# Design review: an antibody Fv against RsfS

The starting design is an antibody Fv modeled against the ribosomal silencing factor RsfS from Gammaproteobacteria, with its heavy chain supplying most of the interface.

Target: MRTEDLLHCTLNDLSDLKAVNVRPIDVRKITPLADYMVIATGNSSRHVRSIAENLITHMKGRMVCPGGIEGDKDDEWVLVDLGDVIVHIMQQRTRDFYNLEKLWAPVYQDQDEEVALA

Starting design: VH: QVQLVQSGAEVKKPGASVKVSCKAFGYSLNFVFLHWVRQAPGQGLEWVGWIYPVAGNTNYAQKFQGRVTMTRDTSISTAYMELSRLRSDDTAVYYCARPYEHGIALGIWGQGTMVTVSS VL: DIQMTQSPSSVSASVGDRVTIACRASESVSDYLNWYQQRPGKAPQLLIYAASKLASGVPSRFSGSGSGTDFTLTINSLQPEDFATYYCQQFSMDGTTFGGGTKLEIK

Structure prediction before any mutation:
Amino acid sequence: MRTEDLLHCTLNDLSDLKAVNVRPIDVRKITPLADYMVIATGNSSRHVRSIAENLITHMKGRMVCPGGIEGDKDDEWVLVDLGDVIVHIMQQRTRDFYNLEKLWAPVYQDQDEEVALA
Amino acid sequence: QVQLVQSGAEVKKPGASVKVSCKAFGYSLNFVFLHWVRQAPGQGLEWVGWIYPVAGNTNYAQKFQGRVTMTRDTSISTAYMELSRLRSDDTAVYYCARPYEHGIALGIWGQGTMVTVSS
Amino acid sequence: DIQMTQSPSSVSASVGDRVTIACRASESVSDYLNWYQQRPGKAPQLLIYAASKLASGVPSRFSGSGSGTDFTLTINSLQPEDFATYYCQQFSMDGTTFGGGTKLEIK
Repeated sequence: MRTEDLLHCTLNDLSDLKAVNVRPIDVRKITPLADYMVIATGNSSRHVRSIAENLITHMKGRMVCPGGIEGDKDDEWVLVDLGDVIVHIMQQRTRDFYNLEKLWAPVYQDQDEEVALA
Repeated sequence: QVQLVQSGAEVKKPGASVKVSCKAFGYSLNFVFLHWVRQAPGQGLEWVGWIYPVAGNTNYAQKFQGRVTMTRDTSISTAYMELSRLRSDDTAVYYCARPYEHGIALGIWGQGTMVTVSS
Repeated sequence: DIQMTQSPSSVSASVGDRVTIACRASESVSDYLNWYQQRPGKAPQLLIYAASKLASGVPSRFSGSGSGTDFTLTINSLQPEDFATYYCQQFSMDGTTFGGGTKLEIK
């Protein structure tokens, strides 16, 4: 599946389960490990779990096998590695604490690209 | 077995820098936030900051802004914390720690690295 | 900045006693509070998360309670291995803060 189609499917699956404040971030200039990072919020442990399970199930139905699934037992945070797209599904406190929106500012202000990517 | 293993003890003079390493075993360093926490002798725990290794993004406690740099080399599953312009009150055990099983609660800790700053 | 105040700074107790340790936040942290145990010369270990939930492998004699600003860690029927220092930790948008610690000593 092409990266843009994978991203579109990801955003739709998250929206279908009413994930809150879904934010895609283009990380192609930040890391060679993925093209996009998608950050979304679940309202509770159960909601985070439901969003993650729905995403994984639908991706498997599209013949996309997750490269890895990380997270906690109580679903405050789940990471789904879809290869070109990395998905973080977090409860609000975890999202606020990590504030991944900073990912854009430091990279674009750093002109030493060879050092940043090594 | 998920494990964090840190570099050995360091002795430094005031004004120098120190770089502590933390090697991850049993999981992908890339996708898990890594925290640094220090503890001065006989004192409590003090959060230094975190790094998100896949992106290299960091967040430092205000006290350490401008003196700490957290980096990683994902090819060898190793994170680093560098503290510059060392003072005697930077003498502490420095821990790396990660969230594990229970949200952002720090469930896996390295063994600690003693950094001694003395003239 | 949220300040965390632990009390008492030390407690002297005997095996089999019940001990309560308090942690107070300078402003509400809801239930975003963890407790850690640290034995001398060892790294901290997570005991309680989300104010009241036991971490994996933690004995049921440990319990946590509270929300907002006032939190307690209770240890029922102290065992020899429970003599250690205990820390609370809060999370906020400004970062994380540990309490000053409570040293639990054998009487």

Numbering runs sequentially along each chain, and binder residues are marked heavy or light. Heavy F33, H35, W50 and I104 and light F91 gather around the target's helical F97, Y98 and L100. Heavy F31 and Y52 rest on target strands, while CDR-H3 follows the charged target loop from D72 to D74. All structures and binding effects described here are computed, and none has been tested experimentally.

## 1. Heavy N57W

Heavy N57W scores below the starting design. The CDR-H2 asparagine lies against target L103, whereas the tryptophan mutant cannot be placed reliably. The much larger ring may not fit at this site, and the starting design remains the working design.

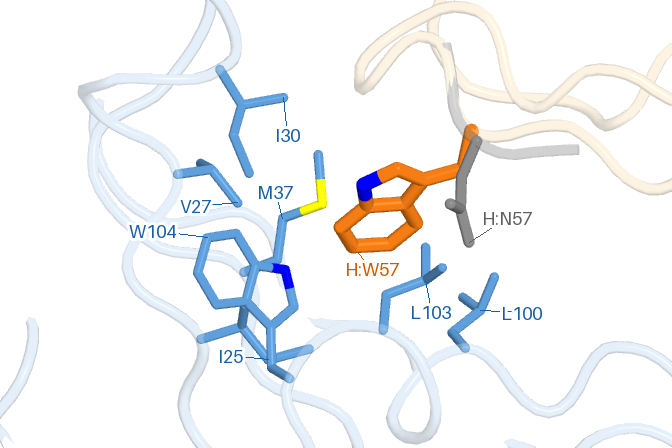
Heavy N57W near target L100, L103 and W104, with the old side chain gray, the new one orange and target residues blue. Dashes in these pictures mark polar contacts in a single prediction; a bond that most other predictions lack is treated as absent in the text.

## 2. Heavy F33L, W50M and Y52R

With heavy F33L, W50M and Y52R, predicted binding is far weaker. The original rings together cover target M37, F97, Y98 and L100, and heavy Y52 hydrogen-bonds to target H88. No dependable binding mode emerges. Removing aromatic surface while adding charge to this largely nonpolar patch is a plausible cause, though the individual effects are unresolved.

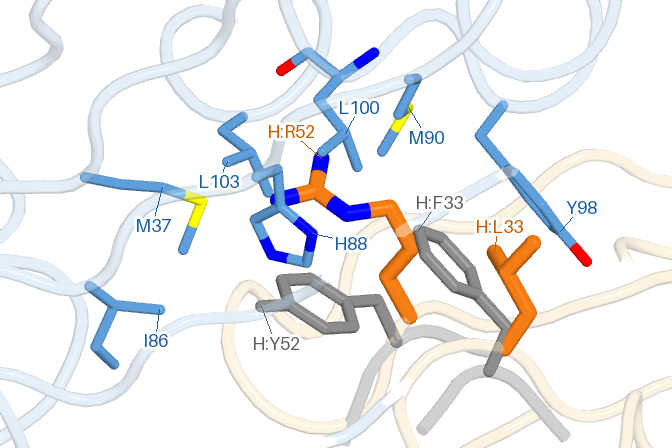
Heavy Y52R and F33L, laid onto the earlier design's pose, near target M37, H88, Y98 and L100.

## 3. Heavy H35M and H102K, light Y32A

Combining heavy H35M and H102K with light Y32A sharply decreases predicted affinity. The two histidines donate or accept hydrogen bonds with target Y98 and D74, respectively, and light Y32 leans against target R93. The mutant's placement is uncertain, so the loss cannot be traced to any one of these sites.

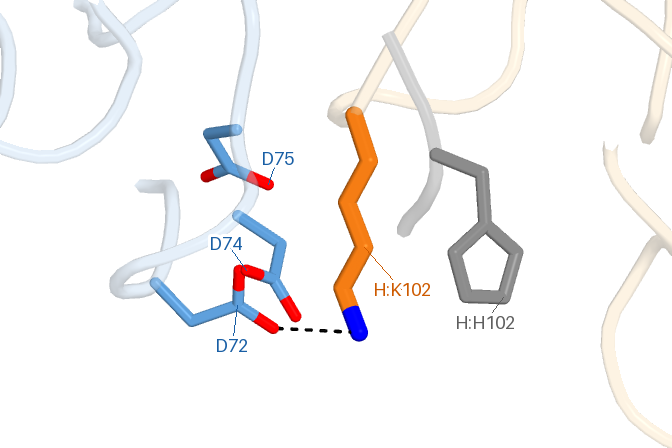
Heavy H102K beside target D72, D74 and D75.

## 4. Heavy F31Y

Heavy F31Y scores level with the working design and is not kept. The CDR-H1 phenylalanine contacts target L79, D81 and I86. Tyrosine retains the first two, hydrogen-bonds to target D81 and reaches target G68 and E70, while heavy V54 takes over target I86. The new hydrogen bond may only repay the cost of removing water from its polar partners.

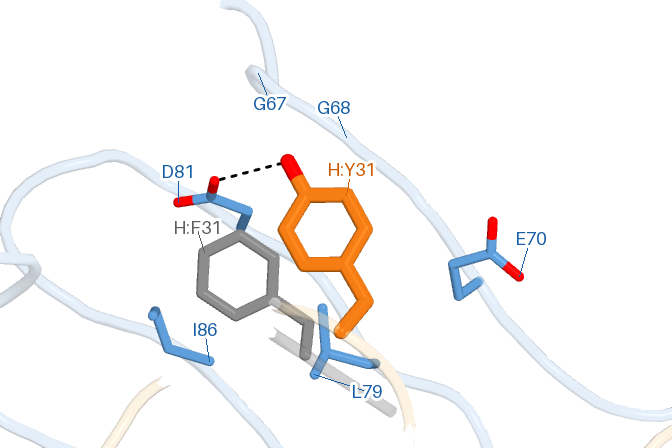
Heavy F31Y among target G68, E70, L79, D81 and I86.

## 5. Heavy F33Y, H35L and N57I

The mutant carrying heavy F33Y, H35L and N57I underperforms in silico. The original residues meet the helical target residues F97, Y98, L100 and L103, but the new contacts cannot be read with confidence. Leucine cannot reproduce the hydrogen bond from heavy H35 to target Y98, although either of the other mutations could also be responsible.

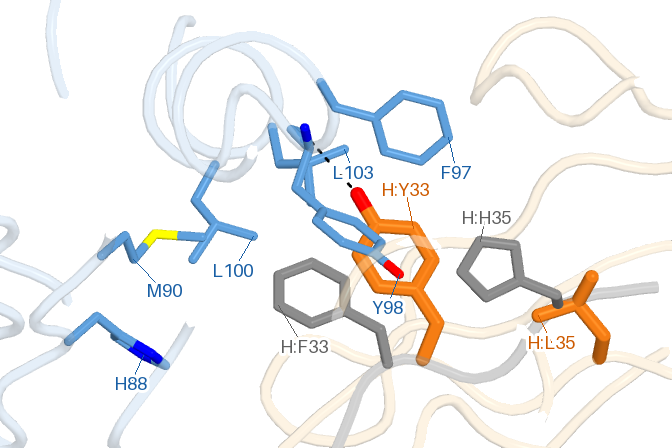
Heavy F33Y and H35L near target F97, Y98, L100 and L103.

## 6. Light F91M

Light F91M scores far above the working design and takes its place. Both side chains contact target F97 from CDR-L3, but with methionine the Fv shifts. Heavy F33 reaches target L103, the heavy G103 backbone hydrogen-bonds to target Y98, and light Y32 hydrogen-bonds to target R93. Heavy H35 gives up target F97 and Y98, and heavy F31 leaves target D81.

A flexible nonpolar chain may accommodate target F97 better than a rigid ring does, letting neighboring loops settle more favorably.

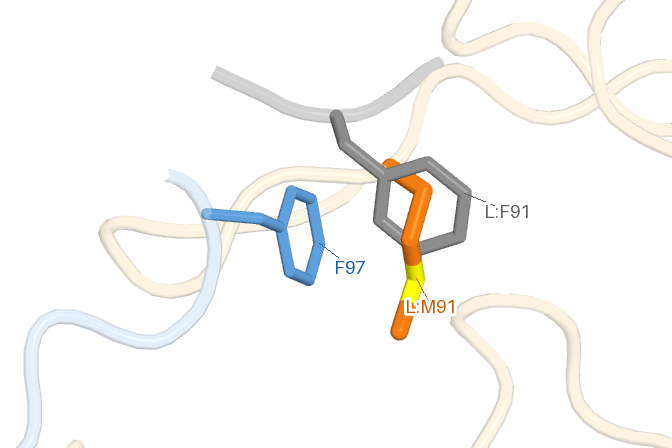
Light F91M beside target F97, with the old binder laid onto the new pose.

## 7. Heavy F31Y, G103P and L106F

Adding heavy F31Y, G103P and L106F increases predicted affinity, and all three enter the working design. Heavy Y31 keeps target L79 and I86, adds target L33 and M37, and hydrogen-bonds to the backbone of that L33. Heavy P103 preserves the backbone bond to target Y98 while fitting against target D72, E76 and T94. Heavy position 106 has no persistent target contact before or after.

Elsewhere, heavy Y52 gains target L103 and a hydrogen bond to target W104, which heavy A55 leaves, and heavy T74 replaces heavy V54 against target L33. Proline may help by adding surface and stiffening CDR-H3, but its contribution is not isolated.

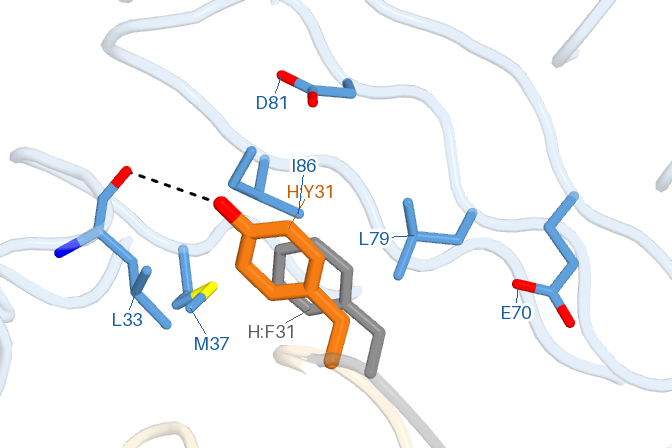
Heavy F31Y among target L33, M37, L79 and I86.

## 8. Heavy S28T, L29F and H102D

Heavy S28T, L29F and H102D leave predicted binding about the same and are not adopted. Heavy T28 turns a glancing contact with target E70 into hydrogen bonding, while heavy position 29 stays off the interface. Heavy D102 loses the histidine's hydrogen bond to target E76 and only grazes target D72. Hydrogen bonds to target L33 and W104 also disappear as some nonpolar contacts form, so gains and losses may cancel.

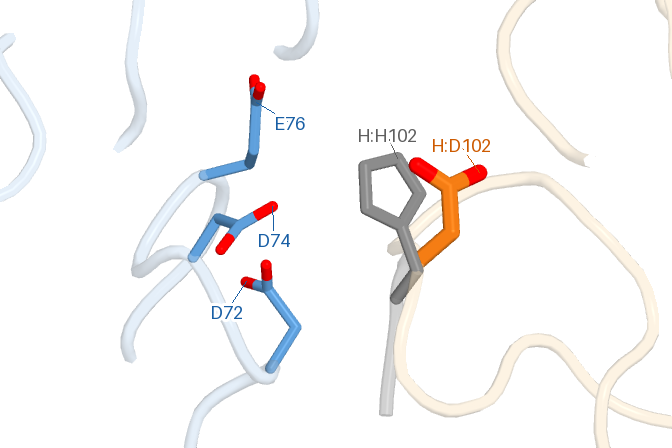
Heavy H102D near target D72, D74 and E76.

## 9. Heavy N30S and Y31S, light D31L

Heavy N30S and Y31S with light D31L give a mutant that is far inferior by the score. In the working design, heavy N30 touches target L33, heavy Y31 covers the adjoining hydrophobic patch, and light D31 forms a salt bridge with target R93. The mutant has no well-defined placement. Serine offers little surface and leucine no charge, so both regions may suffer.

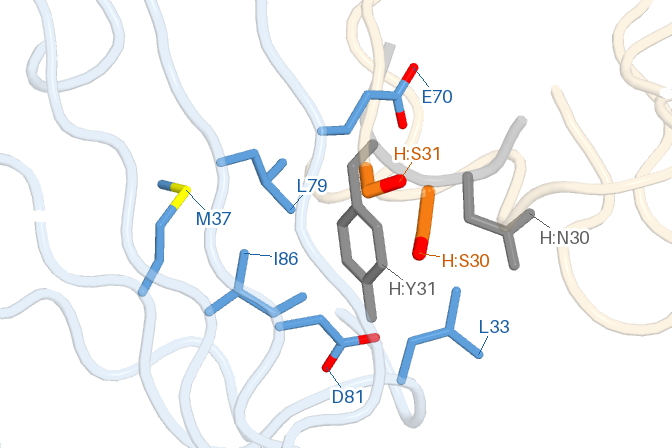
Heavy Y31S and N30S near target L33, M37, L79 and I86.

## 10. Heavy H102D

On its own, heavy H102D weakens predicted binding. Histidine lies against target E76 and hydrogen-bonds to it, whereas aspartate holds no lasting contact. The salt bridge from heavy R98 to target E70 also goes. Repulsion from the acidic target loop is a reasonable inference, and the comparison with mutant 8 suggests that heavy S28T and L29F, as a pair, offset this cost.

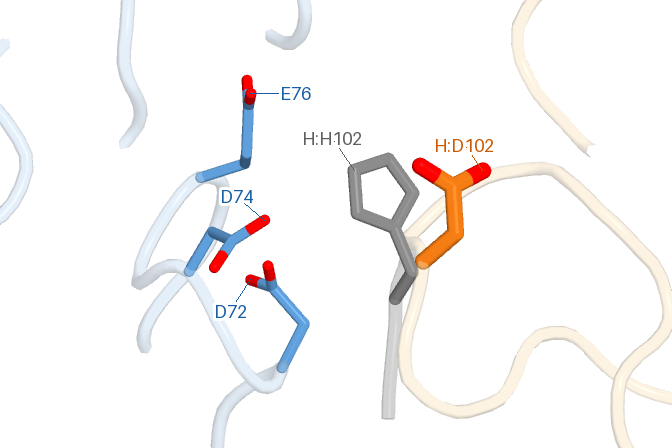
Heavy H102D beside target D72, D74 and E76.

## 11. Light T96S

Predicted affinity is essentially unchanged by light T96S, and the working design keeps threonine. Neither residue steadily engages the target, which fits a small effect from removing a methyl group. The contact between light M91 and target F97 drops out without an evident penalty.

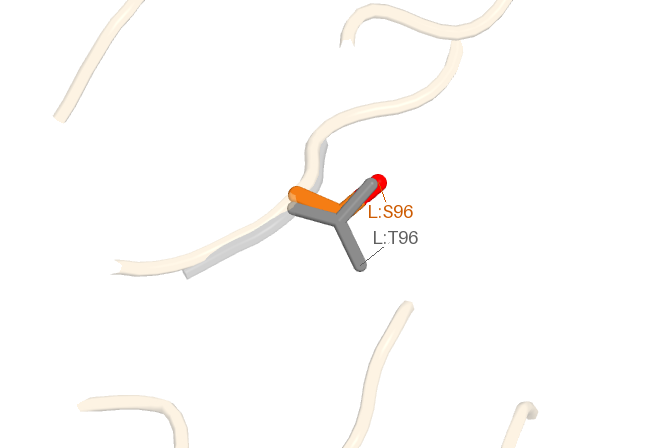
Light T96S, with no target residue close enough to draw.

## 12. Heavy A105S

Heavy A105S performs on a par with the working design in silico and is not retained. This CDR-H3 position makes no sustained target contact as alanine or serine. New contacts with target L100 and W77 elsewhere may balance the loss of the heavy Y31 hydrogen bond and of the light M91 contact with target F97.

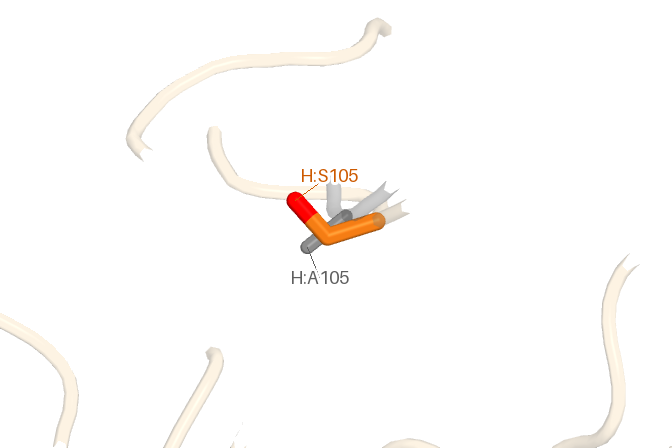
Heavy A105S, with no target residue near enough to be shown.

## 13. Light M91K

Light M91K makes predicted binding much weaker. Methionine rests against target F97, while lysine only brushes target F97 and Y98, and added heavy-chain contacts with target L100 and W77 do not compensate. Both side chains are long and flexible, so the likely problem is a charge beside the aromatic patch. Lost contact alone seems insufficient, since mutants 11 and 12 tolerate it.

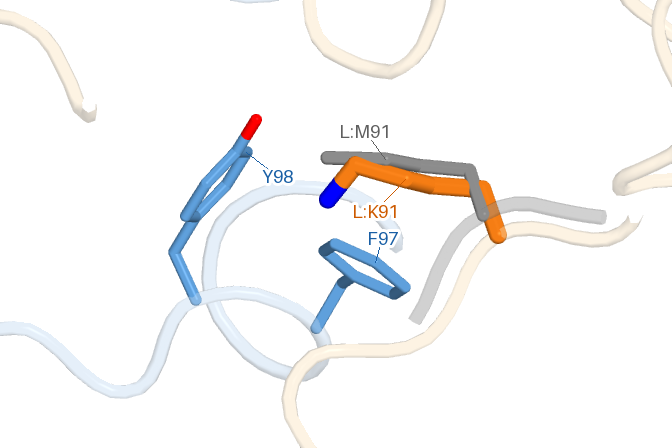
Light M91K beside target F97 and Y98.

## 14. Heavy F33M

Heavy F33M roughly ties with the working design by the score, so phenylalanine stays. The ring spans target Y98, L100 and L103, while methionine reaches only the first. Heavy Y52 picks up target L100 and heavy V54 meets target L33, though heavy Y31 loses its hydrogen bond. Neighbors apparently can cover for a slimmer nonpolar residue here.

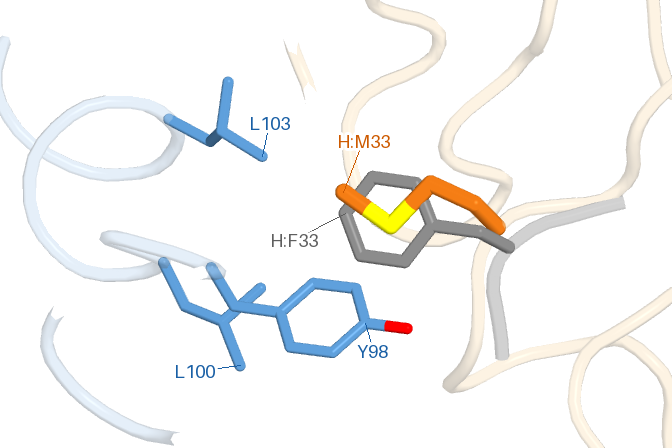
Heavy F33M near target Y98, L100 and L103.

## 15. Heavy F33N and Y52N, light S56R

Together, heavy F33N, heavy Y52N and light S56R score far below the working design. Heavy N33 lets go of target Y98, L100 and L103. Heavy N52 merely skims target L103 and W104, without the tyrosine's hydrogen bond. Light position 56 stays marginal to target K73 either way. Despite some new contacts nearby, replacing both rings with short polar groups probably leaves this hydrophobic surface poorly covered.

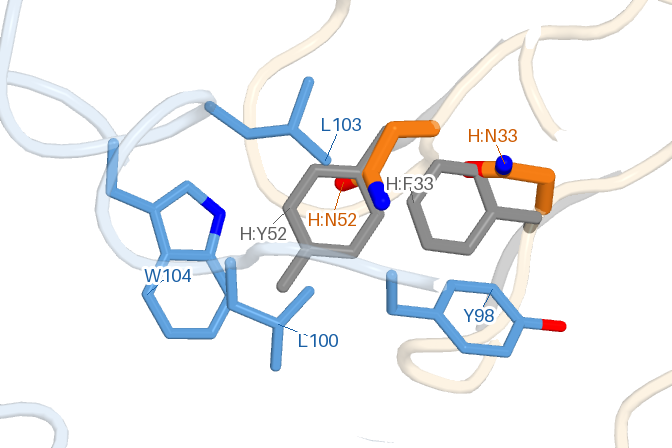
Heavy Y52N and F33N near target Y98, L100, L103 and W104.

## 16. Heavy Y31F and I104R, light M93P

With heavy Y31F, heavy I104R and light M93P, predicted affinity holds about steady, and none is carried forward. Heavy F31 keeps the nonpolar contacts but lacks the hydrogen bond to target L33. Heavy R104 still meets target F97, adding a salt bridge to target E76 and a hydrogen bond to target T94, but approaches the like-charged target R93. Light P93 keeps target F97 and loses target Y98. These changes plausibly offset one another.

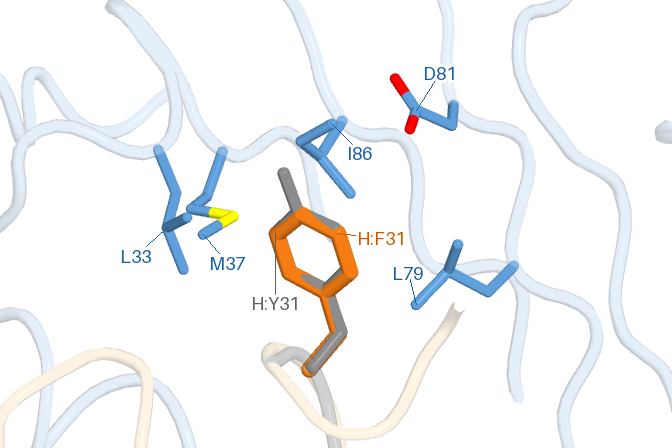
Heavy Y31F among target L33, M37, L79 and I86.

## 17. Heavy Y31I, light Y49L and M91A

Heavy Y31I combined with light Y49L and M91A underperforms by a wide margin in silico. Heavy I31 retains only target L79 from the tyrosine's patch, and heavy N30 leaves target L33. Light L49 loses the framework hydrogen bond to target D74, while light A91 still contacts target F97. Reduced coverage across these sites may outweigh a new salt bridge from light K53 to target E76.

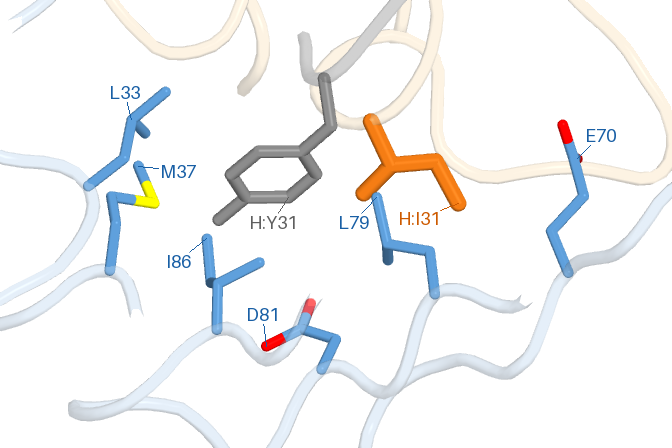
Heavy Y31I near target L33, M37, L79 and I86.

## The final design and what the target favors

The best design is mutant 7, which carries light F91M and heavy F31Y, G103P and L106F. It scores far above the start, and its interface is modeled with confidence.

Final design: VH: QVQLVQSGAEVKKPGASVKVSCKAFGYSLNYVFLHWVRQAPGQGLEWVGWIYPVAGNTNYAQKFQGRVTMTRDTSISTAYMELSRLRSDDTAVYYCARPYEHPIAFGIWGQGTMVTVSS VL: DIQMTQSPSSVSASVGDRVTIACRASESVSDYLNWYQQRPGKAPQLLIYAASKLASGVPSRFSGSGSGTDFTLTINSLQPEDFATYYCQQMSMDGTTFGGGTKLEIK

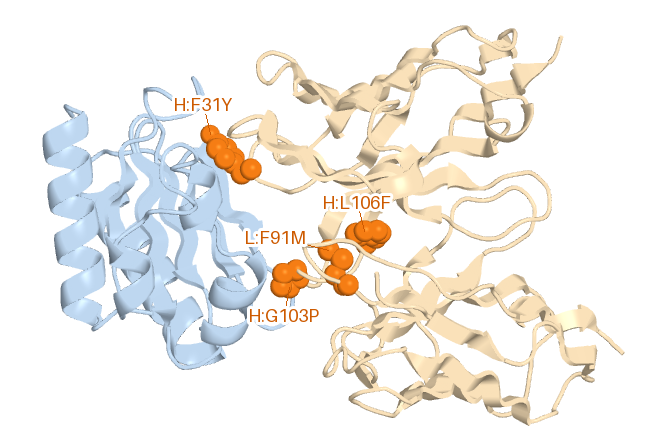
The final complex, with the target pale blue, the binder pale orange and side chains that differ from the start as orange spheres.

The predictions favor nonpolar coverage of the helical target residues F97, Y98, L100, L103 and W104. The clearest preference is at light 91, where flexible, uncharged methionine far exceeds phenylalanine or lysine. Heavy I104 and light Y32 and M93 also surround target F97, while heavy F33 and Y52 cover the rest of this surface. Methionine is tolerated at heavy 33.

Against target L33, M37, L79 and I86, the models favor an aromatic residue at heavy 31, with no clear advantage from the tyrosine hydroxyl. Along the charged target loop, they prefer histidine to aspartate at heavy 102 and accept proline at heavy 103 as part of a favorable combination. Complementary charges line the modeled interface: heavy R98 with target E70, heavy E101 with target K73, light K53 with target D74, and light D31 with target R93.

The predictions argue against lysine at light 91, tryptophan at heavy 57 and aspartate alone at heavy 102. On the less direct evidence of combined mutations, they also disfavor losing the ring at heavy 31 or removing those at heavy 33 and 52 together. Extra hydrogen bonds do not reliably raise predicted affinity, so preserving the hydrophobic fit comes first.